# Reshaping a nanobody against a winged helix-turn-helix regulator

The target was a winged helix-turn-helix transcriptional regulator from an uncultured Tateyamaria species, possibly just one domain of the protein.

Target sequence: MARITMSLSAQALARLTCSLTGVRLPRKTVCSALTPSFAKVCPSRQFFARSAEKWTLLAIVALADGSERFCALRRRLDGVTQKMLTQTLRKLEADGLVHREPFDEMPLRVEYSLTDRGADLLPHIRALKVWAEVNYPEG

The binder was a nanobody (VHH) of 116 residues, numbered sequentially rather than by an antibody scheme.

Starting sequence: QVQLVESGGGLVQPGGRLRLSCAASGFDFSGYAMQWYRQSPGTERELVAAISFRSGKTDYGDSVKGRFTISRDNAKTTVYLEMNSLKPEDTATYYCSADDDAEKYWGRGTQVTVSS

Structure prediction before any mutation:
């Protein structure tokens, strides 16, 4: 869990960062948890950009209860196409959030599951989902 | 992006031999099952040989058992098909495929022609 301390120091650093328009700051200073940053190189911005992709967070939630085959995930994710789910799982695997486990059978069977990092992320995604089910307008 | 490139096809006399290769890139080759398929004009694509991702298990179409051998080299990300005792009915375009349980990825194929 990120340690975020709400303090005058964090607010002062945020204001200072804004007032230095046109001056490049080191990544460590810019991406600090004390002064939120939207710089392209920051992990938080990269994560938010990924999570804005339609199926990313929903696929993680769909894997919450254990491993699943591709066809089972597709059935659980209402409206997802095969191409979109394939791309989503590939990106999640590349990010280290999902594990693809092939079983050496004939024919091949493949299951997807959350990695330890993906499982650590899950409670935060669930909190967002719960908030949205209560507060977000029905479509 | 997944890429499969077949090579080694050509014209050969009945009873001859050929070795096909399929160079793979763009995915974690060692975790994928690999296959060879073939197709003649006017027919459906048929499975020729399959190999599991750890080279422990192979399977063959009935018409090629004992004549063809599939193998793989995970270090070179390449799958092979050794074809012996070739017959005119083996004439086809041969395709390499990779299987991820969701869909198959295909190469462009290489032509094998067995003729006198």

The site on the target comprised Phe70 and Gln82 in helices, Arg100 and Val110 in strands, and Arg69, Asp104, Glu105, Met106, Leu108 and Arg109 in loops. Nothing was measured in a lab: every structure and outcome here was computed.

Each design added one or two binder substitutions to the running best. Initially that was the starting nanobody, which could not be placed reliably on the target.

## 1. p.Asp99Leu

Consider p.Asp99Leu in CDR3, which was predicted to worsen binding. A hydrophobic side chain replaced an acidic one, but neither version settled into a trustworthy pose, so contacts could not explain the decline. The starting nanobody remained the running best.

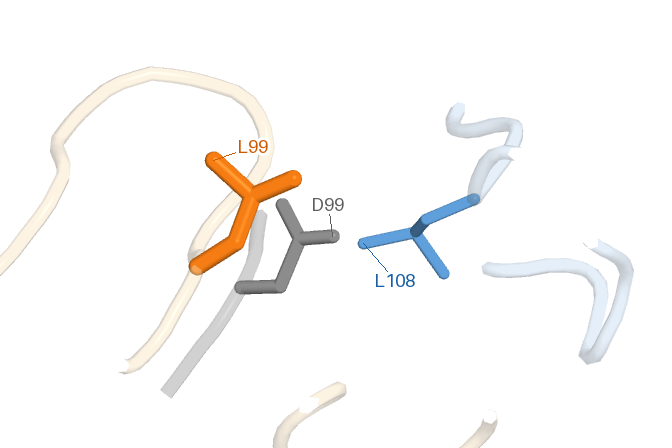
Close-up of p.Asp99Leu with target Leu108, showing the old side chain in gray, the new one in orange and the target in blue. The close-ups each come from a single predicted structure, whose polar contacts are dashed; the text goes by what most predictions agree on, which may be fewer bonds.

## 2. p.Gly31Gln

Benchmarked against the running best, the p.Gly31Gln variant ranked higher for predicted binding. The complex now had a credible pose, in which the new CDR1 glutamine hydrogen-bonded to target Arg100. Glycine has no side chain, whereas glutamine's amide can reach out and accept a hydrogen bond from arginine, which may have helped locate the loop. This design became the running best.

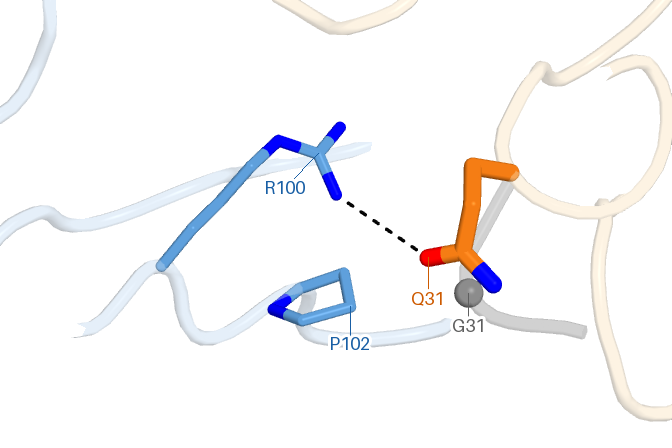
Close-up of p.Gly31Gln with target Arg100 and Pro102.

## 3. p.Ser52Leu

In CDR2, p.Ser52Leu probably impaired binding severely, according to the prediction. Ser52 had hydrogen-bonded to target Asp104, and with leucine there was no dependable pose. Leucine lacks serine's hydroxyl, and the loop as it stood may have been unable to put the extra bulk to use. The substitution was dropped.

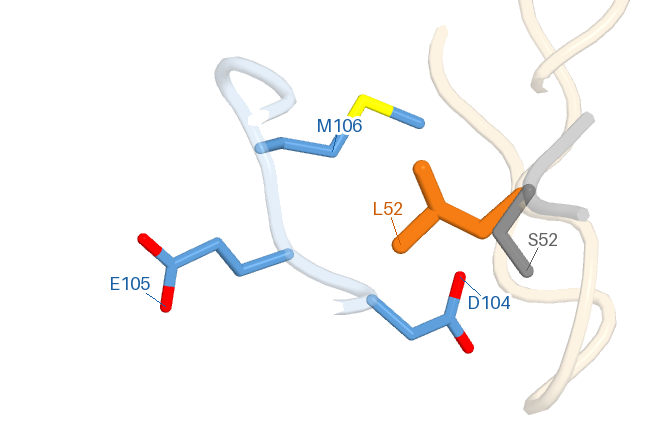
Close-up of p.Ser52Leu with target Asp104, Glu105 and Met106.

## 4. p.Arg54Glu and p.Asp101His

Against the running best, p.Arg54Glu with p.Asp101His likely lost heavily on predicted binding. Arg54 in CDR2 had rested against target Asp104 and bonded to it through its own backbone. Asp101 in CDR3 had formed a salt bridge with target Arg69, hydrogen-bonded to the backbone of Val110, and packed against Leu108, Arg109 and Val110.

The variant could not be positioned with confidence. It put an acid near the target's Asp104 and removed the acid facing its Arg69, and either change could have been responsible. Neither was kept.

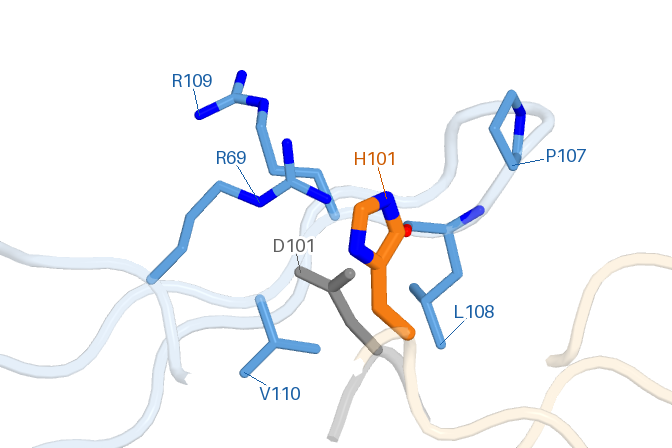
Close-up of p.Asp101His, with the variant laid onto the earlier design's pose, showing target Arg69, Pro107, Leu108, Arg109 and Val110.

## 5. p.Asp101Gln

Computationally, the binder carrying p.Asp101Gln bound very unfavorably compared with the running best. Changing this position alone was enough to leave the pose unresolved. Glutamine can still form hydrogen bonds, but it is longer and uncharged, so polarity alone seemed unable to replace aspartate's salt bridge to target Arg69 and its fit against Val110. Asp101 stayed.

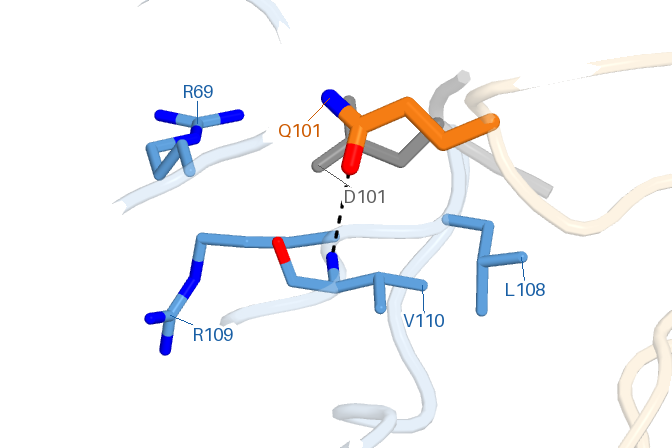
Close-up of p.Asp101Gln with target Arg69, Leu108, Arg109 and Val110.

## 6. p.Ser52Leu and p.Phe53Pro

The predicted affinity of p.Ser52Leu with p.Phe53Pro was an improvement over the running best. Leu52 traded serine's hydrogen bond for packing along target Asp104, Glu105, Met106 and Leu108. Pro53 kept phenylalanine's contact with Leu108 but gave up those with Pro102 and Asp104. The binder's backbone bonds from positions 53, 54 and 55 to target Asp104 disappeared, while Gln31 added packing and a backbone hydrogen bond to target Arg100.

The same leucine had fared badly alone, so its effect depended on its neighbor. Proline restricts the backbone and may have shaped CDR2 so that leucine could lie along the target loop, though it was not tested by itself. The pair entered the running best.

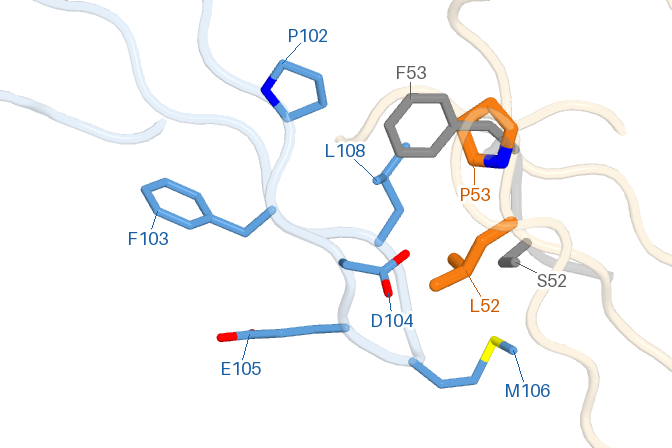
Close-up of p.Ser52Leu and p.Phe53Pro with target Pro102, Phe103, Asp104, Glu105, Met106 and Leu108.

## 7. p.Gln31Val and p.Ala33Leu

Consider next the CDR1 pair p.Gln31Val and p.Ala33Leu, which was expected to weaken binding. Val31 still leaned on target Arg100, but the hydrogen bonds were gone. Leu33 contacted target Leu108 as alanine had, while binder Leu52 lost touch with it, perhaps through crowding.

A new salt bridge from binder Arg54 to target Glu101 and renewed packing of binder Asp101 on target Leu108 did not compensate. The two effects could not be separated, and both substitutions were discarded.

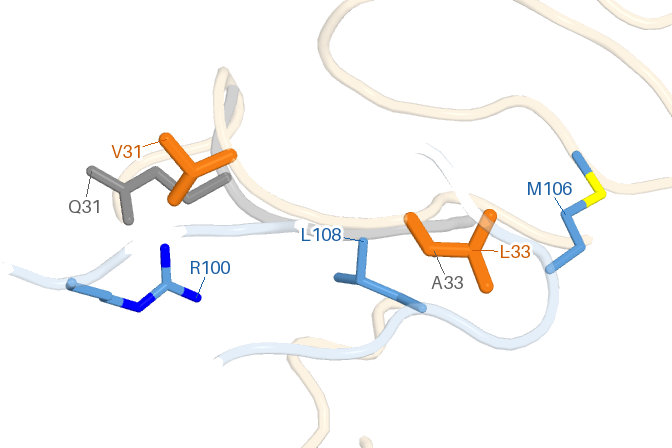
Close-up of p.Gln31Val and p.Ala33Leu with target Arg100, Met106 and Leu108.

## 8. p.Asp101Tyr

Benchmarked against the running best, the p.Asp101Tyr variant ranked far lower for modelled binding. Aspartate had been linking target Arg69 and the Val110 backbone while lying against Arg109 and Val110, and tyrosine yielded no reliable complex. A large neutral ring presumably matched neither the charge nor the space there. The running best was unchanged.

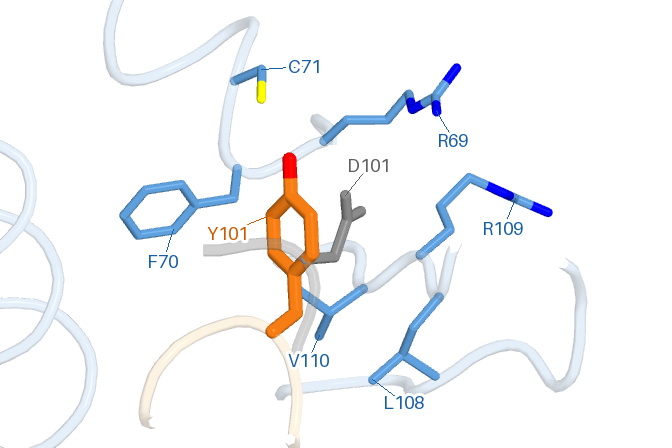
Close-up of p.Asp101Tyr with target Arg69, Phe70, Cys71, Leu108, Arg109 and Val110.

## 9. p.Tyr32Glu

In the prediction, p.Tyr32Glu probably impaired binding. This CDR1 tyrosine had only grazed target Arg90, and glutamate merely brushed Arg100 without forming a salt bridge. Binder Gln31 lost its packing on target Arg100 and binder Glu103 its hydrogen bond to target Thr86, although the two contacts gained in design 7 reappeared. The ring may have supported neighboring residues despite making little contact itself. Tyr32 was retained.

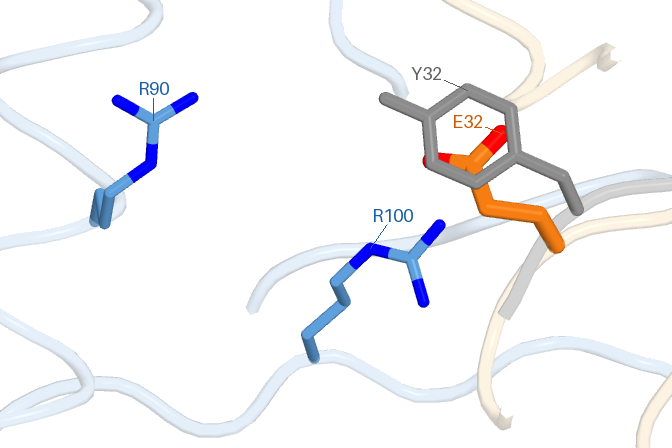
Close-up of p.Tyr32Glu with target Arg90 and Arg100.

## 10. p.Arg54Gly and p.Glu103Ala

Against the running best, p.Arg54Gly with p.Glu103Ala likely won on predicted binding. By now Arg54 had no stable contact with the target, and glycine made none either. Glu103 in CDR3 had packed against target Gln82 and hydrogen-bonded to Thr86, whereas alanine only skimmed Gln82. Binder Gln31 lost its side-chain bond to target Arg100, and binder Ala102 its backbone bond to target Gln82.

These losses did not explain the gain. Glycine might have eased the turn after Pro53, or removing long charged side chains might have lowered the cost of binding. Neither substitution was isolated, and both joined the running best.

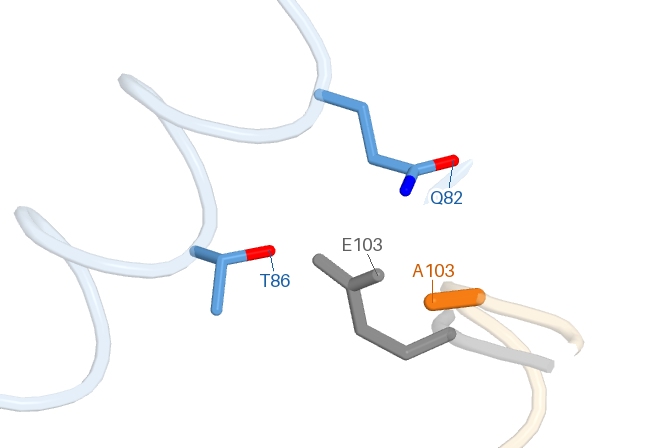
Close-up of p.Glu103Ala with target Gln82 and Thr86.

## 11. p.Asp101Glu

Computationally, the binder carrying p.Asp101Glu bound much less favorably than the running best. Glutamate preserved the salt bridge to target Arg69, the packing on Arg109 and the bond to the Val110 backbone, losing only the packing on Val110. Binder Gln31 and Tyr32 even gained hydrogen bonds to target Arg100 and Arg90, respectively.

Such modest changes hardly accounted for so large a fall. It suggested that length mattered as well as charge, with one extra methylene disturbing a close fit. Aspartate was kept.

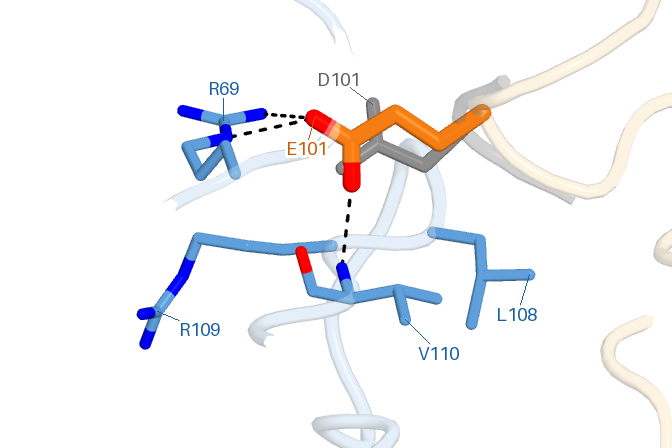
Close-up of p.Asp101Glu with target Arg69, Leu108, Arg109 and Val110.

## 12. p.Asp101Tyr

The predicted affinity of p.Asp101Tyr, now on the updated running best, showed a steep decline. As in design 8, aspartate's links to target Arg69, Arg109 and Val110 gave way to an uncertain pose. The changes at binder positions 54 and 103 had evidently not made the ring acceptable, and it was again set aside.

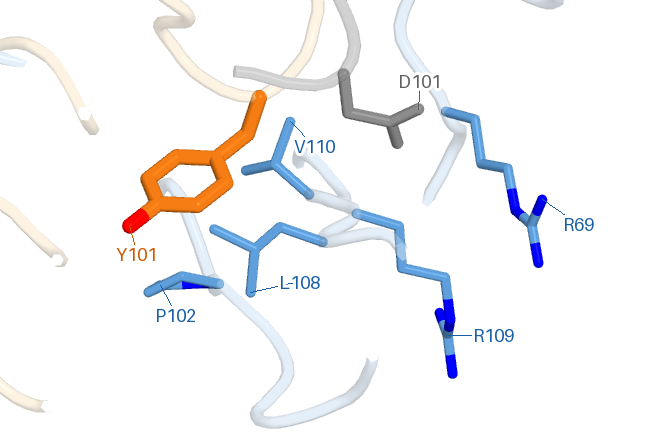
Close-up of p.Asp101Tyr with target Arg69, Pro102, Leu108, Arg109 and Val110.

## 13. p.Thr58Ser

Consider p.Thr58Ser in CDR2, which was predicted to leave binding about the same. Both residues made only glancing contact with target Met106, so threonine's extra methyl group apparently contributed little at this edge of the interface. The running best kept Thr58.

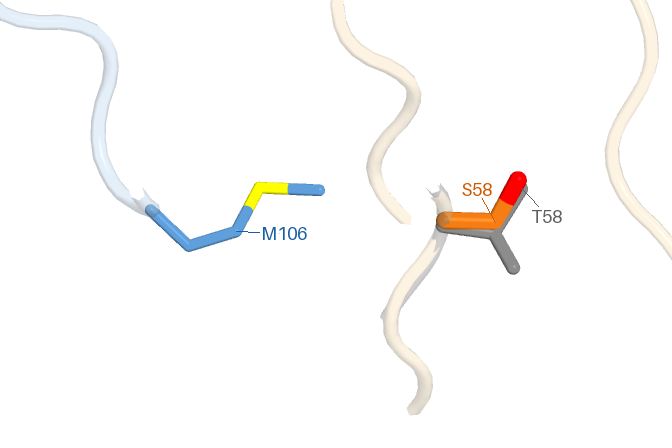
Close-up of p.Thr58Ser with target Met106.

## 14. p.Asp100Glu and p.Ala102Glu

Benchmarked against the running best, the CDR3 variant with p.Asp100Glu and p.Ala102Glu ranked far lower for predicted binding. Asp100 had lightly touched target Arg100, Leu108 and Val110, whereas Glu100 packed against Arg100 and formed a salt bridge with it. Glu102 exchanged alanine's packing on target Phe70 for a salt bridge with Arg69 and contact with Cys71. Binder Ala103 moved onto target Phe70 and Gln82, and Gln31 regained its side-chain bond to target Arg100.

The added contacts did not explain the result. Longer acids on both sides of binder Asp101 may have distorted CDR3 or crowded negative charge around the target's Arg69. Neither was carried forward.

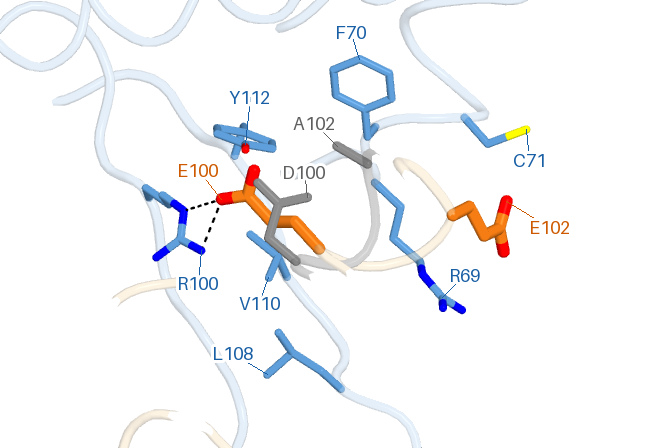
Close-up of p.Asp100Glu and p.Ala102Glu with target Arg69, Phe70, Cys71, Arg100, Leu108, Val110 and Tyr112.

## 15. p.Asp99Ser and p.Ala102Phe

Together, p.Asp99Ser and p.Ala102Phe probably impaired binding greatly in the model. Asp99 had been in marginal contact with target Leu108, and Ala102 had sat against Phe70, but the variant had no convincing pose. Phenylalanine may have been too bulky for alanine's place, or Asp99 may have helped shape CDR3. Both substitutions were left out.

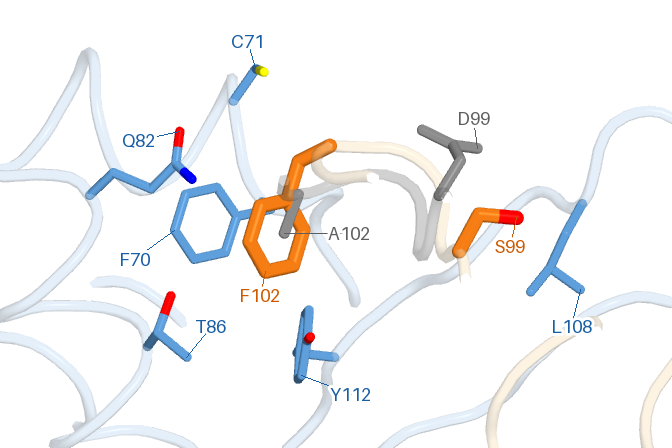
Close-up of p.Asp99Ser and p.Ala102Phe with target Phe70, Cys71, Gln82, Thr86, Leu108 and Tyr112.

## What the predictions favored

The best overall was design 10, carrying p.Gly31Gln, p.Ser52Leu, p.Phe53Pro, p.Arg54Gly and p.Glu103Ala. Its predicted binding was far better than that of the starting nanobody, although its modelled interface was only moderately confident.

Final sequence: QVQLVESGGGLVQPGGRLRLSCAASGFDFSQYAMQWYRQSPGTERELVAAILPGSGKTDYGDSVKGRFTISRDNAKTTVYLEMNSLKPEDTATYYCSADDDAAKYWGRGTQVTVSS

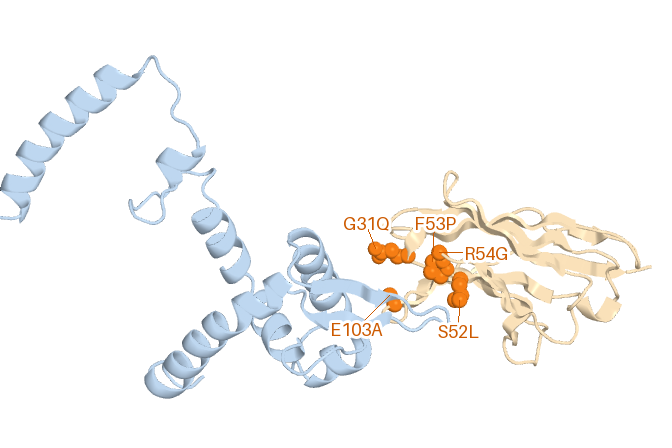
The whole final complex, with the target in pale blue, the binder in pale orange and the side chains that differ from the start as orange spheres.

Most clearly, the predictions favored a short acid at binder position 101, where aspartate paired with target Arg69, bonded to the Val110 backbone and packed against Arg109 and Val110. Even glutamate was a poor replacement. In CDR1 they favored glutamine at 31, lying against target Arg100 and bonding to it through the binder backbone.

Along the target loop from Asp104 to Leu108, they favored hydrophobic Leu52 when accompanied by Pro53. Binder Ala33 and Pro53 met target Leu108, Ala50 and Asp59 met Met106, and Ser55 hydrogen-bonded to Asp104. Small residues appeared to suit positions 54 and 103, as well as 102 against target Phe70, though each was tested only in paired substitutions.

The changes to avoid were replacing binder Asp101, introducing Leu52 beside Phe53, putting glutamate at 32 and, more tentatively, enlarging Ala33 or Ala102 or altering Asp99. Extra salt bridges did not ensure better predicted binding, and this target seemed to reward side chains whose size and shape fitted as well as their charge.